Side-chain changes in a minibinder against a nuclear transport factor 2 family protein

The target is a nuclear transport factor 2 family protein from Flavobacteriaceae.

Target sequence: MIKKKLQVLCVVICCMSFTTSKAQNNESEKQVISTVQTYFKGYKAGSPEILKEVFHQNFHLSWSDPWRNNAFFQVNREGMFKFFNADWSKLKINSEILEAKVFNNSAYCLAKVTLEGLVVWTDHINLLKLSDGKWWIVSKTSEGKIIK

Starting binder sequence: DEMTKEEYEEKEEEFIRLYEEFVERVDKGEISPDLLEEFKNLIQDFFRLFSYAVSDDYNNGDPSDEFSDEFGEYFQALIAIFADLQDKARND

Structure prediction before any mutation:
């Protein structure tokens, strides 16, 4: 009788632990995807105000410049905002999340951003869930391929 | 390759002249598939200049925001013209 009660308790504890962990990962994944989708929205709108909602103040962008023989360039958040302070709504932009992975309070997102007729960007996006309980984009590494 | 400041300034002046020429041709209604391809190349040259300018401002630690803002305005105008030319080409 004691053995059966102990076995039932172990099963209940394991199920509760598994269910709680899966629910937390699913919610975190939704939040990460939502954060990256806000980046796409801010990109298309050319809106630093939207981008400030998801890019941490200490964010850094690194990229390989396809027009400069893949030379390495880097800017901070404010430098990146200069690229996006324009009305992009007339340009056909396709934005796509290829992969999103959550590791407790850190995450990685792979995205493809196509500026039709110009360039395809592969974005490697890193996110942290910080002490404010919010997911922030803290770094992005991007590779561009010119559309011929 | 690192671009010297003098090389950048020469290329910037050439870009402005080419940009003004394209605007004038578009205003005259001189639109063709060849013009769209030439304008696409002008936008690619702009990306080369703008990437240098923004990165130079960041790396030197005391950038001129006036310079970057001026290029931001050219970039916005180029994107709008390119989008209009693409739409006209599709509708023909």
């Amino acid at each position: 009788m004691i053995k059966k009660k102990l076995q039932v308790l172990c099963v209940v504890i394991c199920c509760m632990s598994f269910t709680t962990s899966k629910a937390q990962n699913n919610e975190s994944e939704k939040q990460v995807i939502s954060t990256v989708q806000t980046y796409f929205k801010g990109y298309k709108a050319g809106s630093p105000e939207i981008l400030k909602e998801v890019f941490h103040q200490n964010f850094h962008l690194s990229w390989s410049d396809p027009w400069r023989n893949n030379a390495f360039f880097q800017v901070n958040r404010e430098g990146m905002f200069k690229f996006f302070n324009a009305d992009w709504s007339k340009l056909k932009i396709n934005s796509e999340i290829l992969e999103a992975k959550v590791f407790n309070n850190s995450a990685y997102c792979l995205a493809k951003v196509t500026l039709e007729g110009l360039v395809v960007w592969t974005d490697h996006i890193n996110l942290l869930k910080l002490s404010d309980g919010k997911w922030w984009i803290v770094s992005k590494t991007s590779e561009g391929k010119i559309i011929k | 390759d690192e671009m010297t400041k003098e090389e950048y300034e020469e290329k910037e002046e050439e870009f402005i002249r080419l940009y003004e020429e394209f605007v004038e041709r578009v205003d005259k209604g001189e639109i063709s598939p060849d013009l769209l391809e030439e304008f696409k190349n002008l936008i690619q040259d702009f990306f080369r200049l703008f990437s240098y300018a923004v990165s130079d401002d960041y790396n030197n630690g005391d950038p001129s925001d006036e310079f970057s803002d001026e290029f931001g305005e050219y970039f916005q105008a180029l994107i709008a013209i390119f989008a209009d030319l693409q739409d006209k080409a599709r509708n023909d």

All structures and binding effects described here are predicted by computation, and none has been measured in a laboratory.

The first mutant carries K40→R in helix 2 of the binder. The starting design cannot be placed reliably on the target, so K40 has no known partner. The mutant ranks about the same, and the change is not kept. Its placement is just as uncertain, which leaves no contacts to interpret.

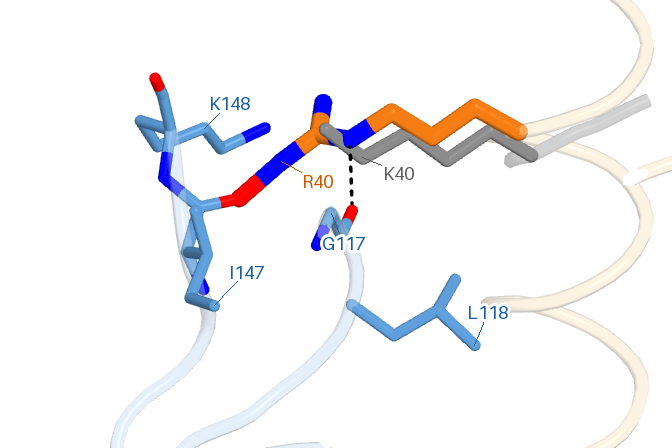
K40→R near target G117, L118, I147 and K148, with the old side chain in gray, the new one in orange and target residues in blue. The close-ups each come from a single predicted structure, whose polar contacts are dashed; the text counts only contacts that most of the models share.

Q44→Y changes the starting design one helical turn further along, where the glutamine likewise has no defined partner. This mutant scores above the start and becomes the best design so far. The binder now takes up a defined position, with Y44 lying against target W67, L118 and I146. A broad aromatic ring probably covers these hydrophobic side chains better than a flexible, polar glutamine can.

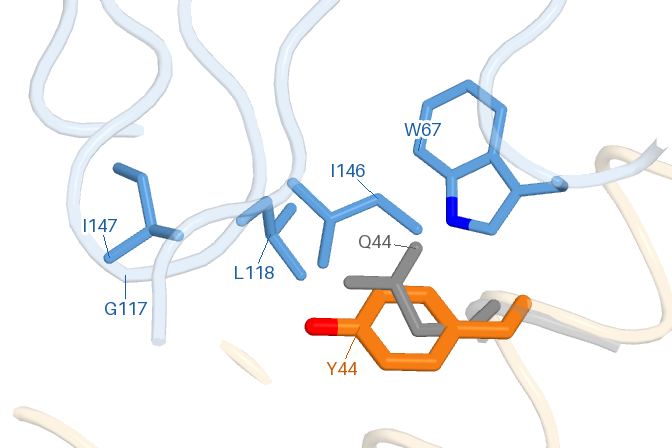
Q44→Y with target W67, G117, L118, I146 and I147.

In binder helix 3, D87→E lengthens an acidic side chain that forms a salt bridge with target K92. The ranking is essentially unchanged, and D87 stays. The glutamate only grazes K92, which suggests that this salt bridge contributes little.

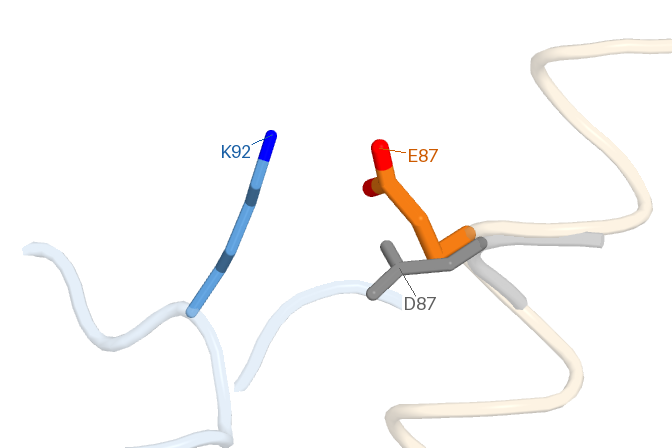
D87→E with target K92.

The next mutant combines R48→S in helix 2 with D65→N in helix 3. Binder R48 lies against target W67 and R68 and hydrogen-bonds to the W67 backbone, while binder D65 forms a salt bridge with target K82. Together the changes are expected to help, and both are carried forward. S48 hydrogen-bonds to the target's D65, a role that binder S51 gives up, and N65 has no lasting partner. Binder Y52 also gains contact with target F73, and binder D56 a hydrogen bond to target H60. Removing a long, positive side chain from beside target R68 may ease crowding and repulsion, but neither change is tested alone, so the credit cannot be assigned.

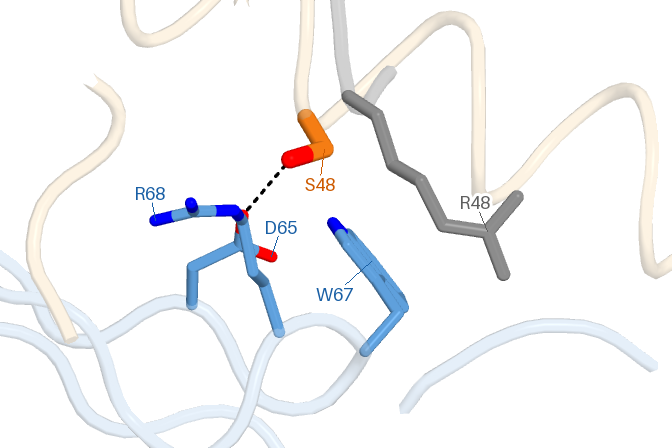
R48→S with target D65, W67 and R68.

V54→D replaces a helix 2 valine that lightly brushes target W63, V75 and G79. The mutant ranks worse than the best design so far and is set aside. It no longer has a reliable position on the target. A likely reason is that aspartate must shed water to approach this largely nonpolar patch and gets little in return.

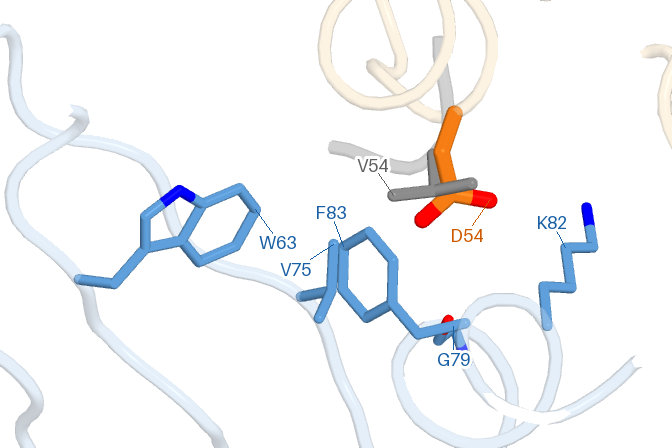
V54→D with target W63, V75, G79, K82 and F83.

Y44→F removes the hydroxyl from the binder tyrosine, which contacts target W67, L118 and I146 and hydrogen-bonds to the L118 backbone. The two designs score about level, so tyrosine is retained. Phenylalanine keeps the same hydrophobic neighbors without the hydrogen bond, and binder A83 loses touch with target K90. The ring therefore appears to supply most of the value at position 44.

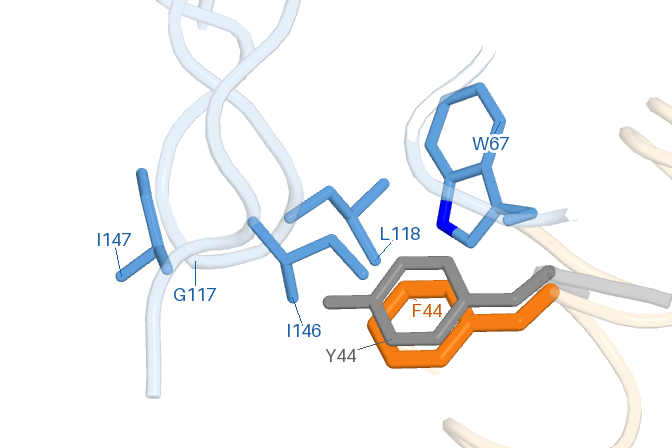
Y44→F with target W67, G117, L118, I146 and I147.

F47→W enlarges a helix 2 aromatic residue whose contact is with target W67. This change is expected to help, and the mutant becomes the best design so far. W47 still meets W67 and also reaches target F83, L115, V119 and W121. Nearby, binder V54 settles against target K82 and F83, and binder Y44 gains a backbone hydrogen bond to W67. Contacts between binder Y52 and target F73, and between binder F75 and target A86, are lost. The larger indole ring probably fills a hydrophobic pocket that phenylalanine only begins to enter.

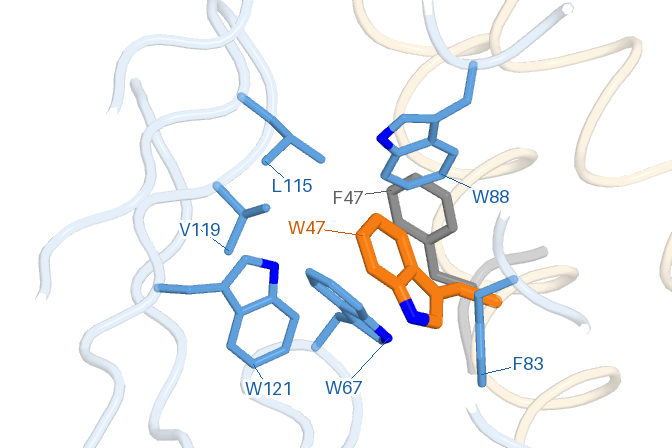
F47→W with target W67, F83, W88, L115, V119 and W121.

W47→G is then paired with Q76→L. Binder W47 occupies the pocket just described, and Q76, in helix 3, rests against target N85. The mutant scores far below the best design so far, and neither change is kept. G47 makes only glancing contact with target W67, while L76 lies against target A86 and W88. Binder Y44, Y52 and S55 find new contacts, but the hydrogen bonds from Y44 to target W67 and from S48 to target D65 disappear, as does the contact of binder F82 with target L91. Emptying the pocket and placing a flexible glycine in the helix are the likeliest causes, although the leucine's share cannot be separated.

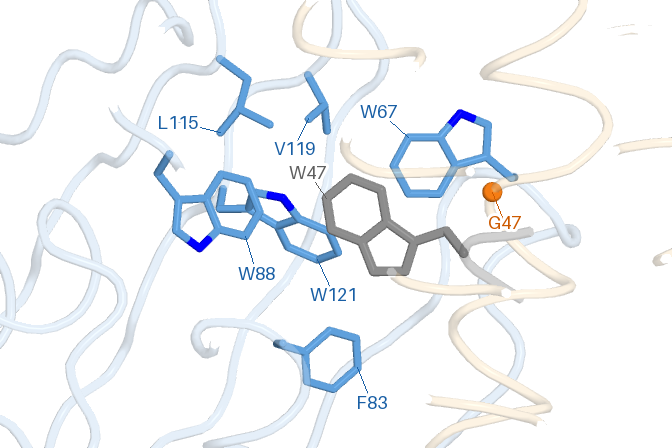
W47→G with target W67, F83, W88, L115, V119 and W121.

Y44→Q restores the starting residue at a position where binder tyrosine contacts target W67, L118 and I146 and makes hydrogen bonds involving the backbone. The result ranks far worse, and Y44 stays. Glutamine touches only W67. Binder K40 also loses its hydrogen bond to the target I147 backbone, and binder W47 loses contact with target V119. Given that phenylalanine is tolerated here, the missing ring is the probable cause, and it seems to help seat the neighboring residues too.

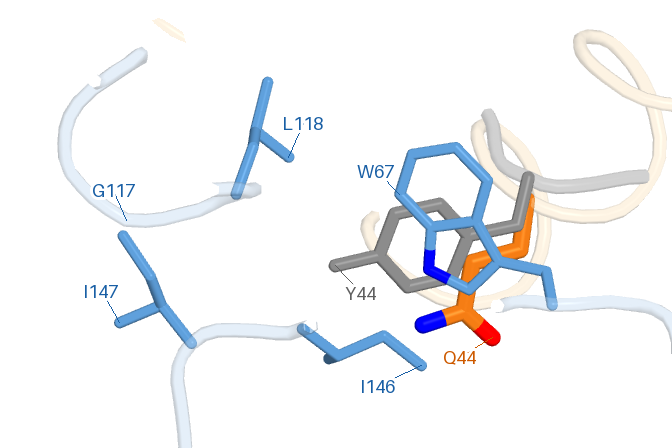
Y44→Q with target W67, G117, L118, I146 and I147.

Further along binder helix 2, Y58→V replaces a tyrosine that has no persistent contact with the target. The mutant ranks better and is adopted as the best design so far. V58 fits against target V75 and N76, binder V54 gains contact with target G79, and binder D57 forms a salt bridge with target K82. The smaller side chain may let this end of the helix lie closer to the target.

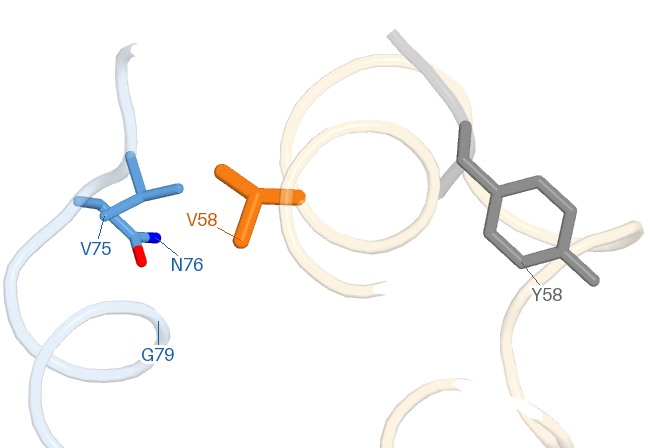
Y58→V with target V75, N76 and G79, the old binder superimposed on the new pose.

K40→R is tried again, now in a design where binder K40 hydrogen-bonds to the backbones of target G117 and I147. It is expected neither to help nor to hurt, and lysine remains. Arginine keeps the bond to G117, loses the one to I147 and leans against target K148, which also forms a salt bridge with binder E37. Both side chains can donate hydrogen bonds to backbone carbonyls, and the gains and losses seem to balance.

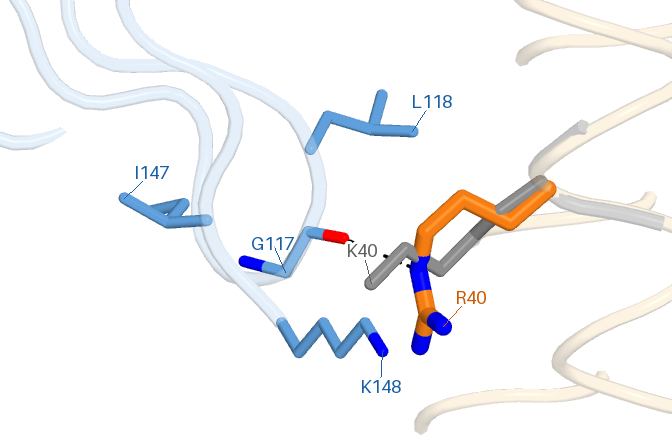
K40→R with target G117, L118, I147 and K148.

F71→G removes a helix 3 side chain that does not regularly touch the target. The mutant scores about the same as the best design so far and is not carried forward. Glycine is also out of contact. Binder D1, M3 and E7 pick up interactions with target R68, while binder Y44 and S48 lose hydrogen bonds to target W67 and binder F50 parts from target K82. The predicted interface apparently shifts without depending on F71.

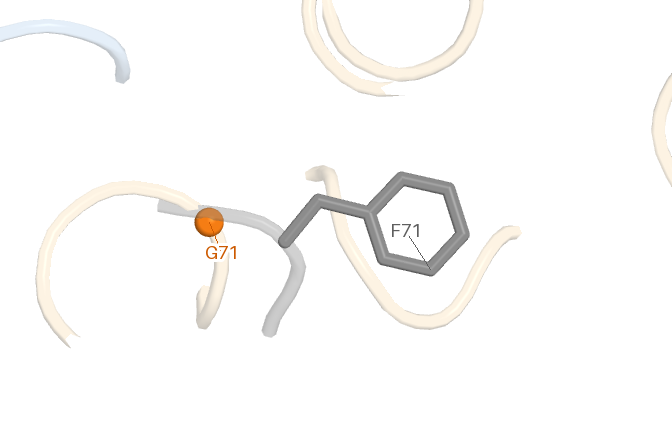
F71→G, with the old binder superimposed on the new pose and no target residue near enough to draw.

Another mutant combines K40→R with F75→Q. Binder K40 bonds to the target backbone at G117 and I147, and F75, in helix 3, sits against target W88. The pair makes no clear difference to the ranking, and neither change is adopted. R40 behaves as it does alone. Q75 stays against W88, reaches target A86 and hydrogen-bonds to the target F83 backbone. Among other shifts, binder W47 trades target W121 for L118, and binder S48 loses its bond to target D65. Since K40→R alone is neutral, glutamine seems an adequate substitute at position 75, perhaps because its hydrogen bond compensates for the ring.

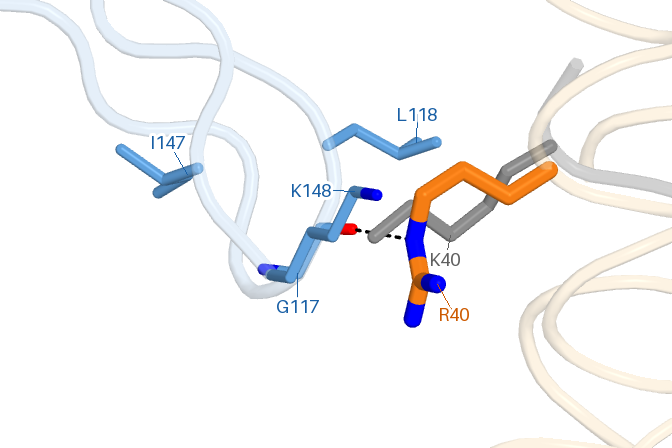
K40→R with target G117, L118, I147 and K148.

V54→I adds one carbon to the binder valine that now nestles against target G79, K82 and F83. The change is expected to hurt a great deal, and valine is kept. Isoleucine touches the same residues, while binder K40 loses its bond to target G117 and moves against L118. These contacts do not explain so large a drop. One possibility is that the helix passes too close to G79 to accommodate extra bulk.

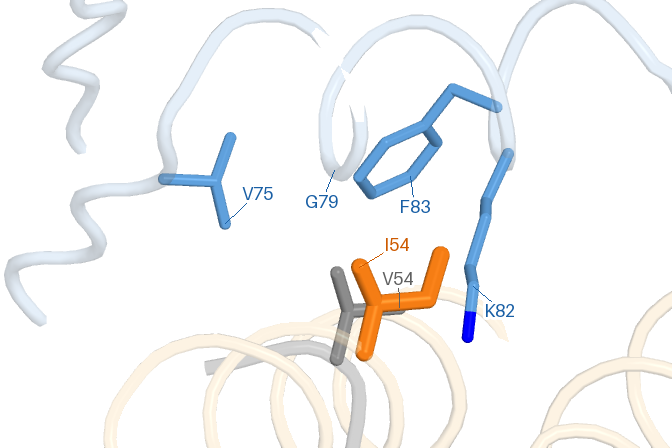
V54→I with target V75, G79, K82 and F83.

In binder helix 3, F82→P replaces a ring that contacts target L91, G117 and L118. This mutant ranks far worse than the best design so far and is dropped. Proline makes no lasting contact with the target. Although binder M3, K40 and W47 find new neighbors, W47 loses target W121, binder V54 loses target F83, and the salt bridge from binder D69 to target K82 breaks. Proline probably both uncovers a hydrophobic patch and distorts the helix, since it cannot donate a backbone hydrogen bond.

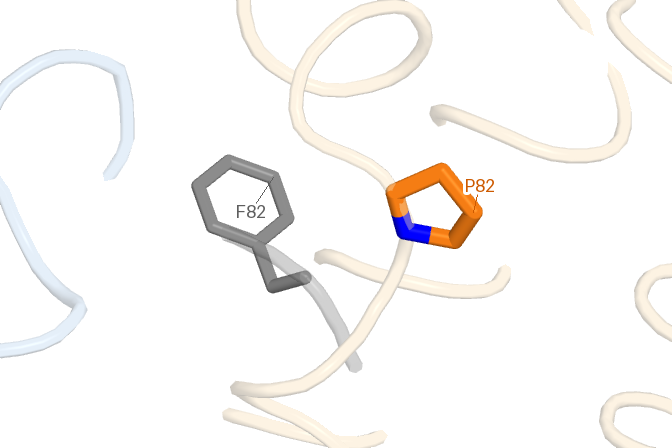
F82→P, with the old binder superimposed on the new pose and no target residue near enough to draw.

E70→L exchanges charge for hydrophobicity at a binder helix 3 position with no consistent target partner. The mutant scores on a par with the best design so far, which is retained. Leucine does not engage the target either, so the position probably has little bearing on the interface.

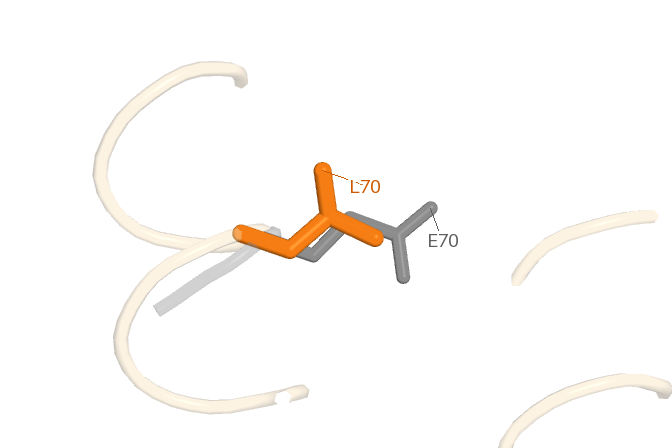
E70→L, with no target residue near enough to draw.

E12→Y lies in binder helix 1, where the glutamate makes no sustained contact with the target. The mutant scores below the best design so far, and E12 stays. Tyrosine is likewise out of contact, so the interface offers no explanation. An effect on the binder's own fold is possible.

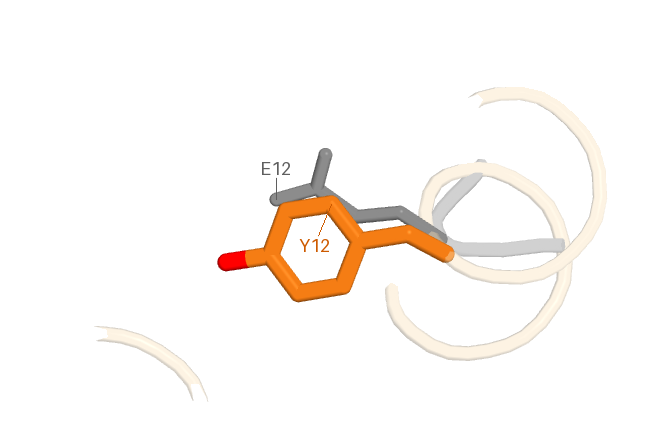
E12→Y, with no target residue near enough to draw.

The best design overall carries Q44→Y, F47→W, R48→S, Y58→V and D65→N. It ranks far better than the start, and its interface is predicted with confidence.

Final binder sequence: DEMTKEEYEEKEEEFIRLYEEFVERVDKGEISPDLLEEFKNLIYDFWSLFSYAVSDDVNNGDPSNEFSDEFGEYFQALIAIFADLQDKARND

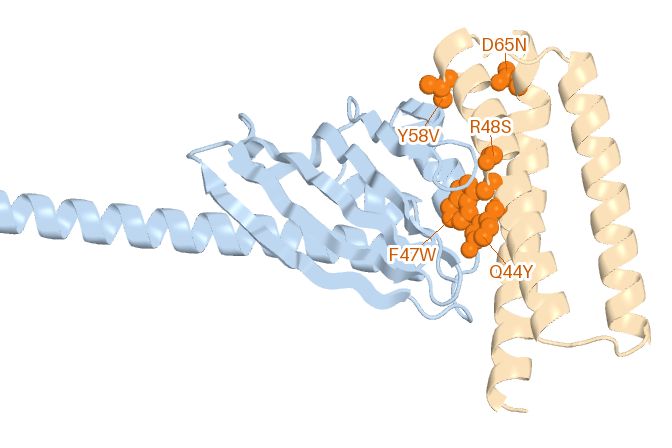
The final complex, with the target in pale blue, the binder in pale orange and side chains that differ from the start as orange spheres.

Against this target, the predictions favor aromatic anchors on binder helix 2. Position 44 calls for a ring, either tyrosine or phenylalanine, across target W67, L118 and I146. Position 47 does best with tryptophan, which in the final design lies among target W67, F83, V119 and W121. Further along, compact nonpolar side chains are preferred, with valine at 54 against target G79, K82 and F83 and valine at 58 against target V75 and N76. Serine at 48 hydrogen-bonds to target D65 and W67, though it is supported only in combination with D65→N. On helix 3, the predictions favor keeping F82 against target L91, G117 and L118.

Polar contacts surround this core. Binder position 40 accepts lysine or arginine beside the target backbone at G117. Salt bridges join binder D57 and D69 to target K82, binder D84 to target K90 and binder R90 to target E116, but their individual value is untested. The changes tried at binder positions 70, 71, 75 and 87 make little predicted difference. The predictions disfavor glutamine at 44, aspartate or even the slightly larger isoleucine at 54, proline at 82, glycine at 47 (tested only with Q76→L) and, for reasons the contacts leave open, tyrosine at 12.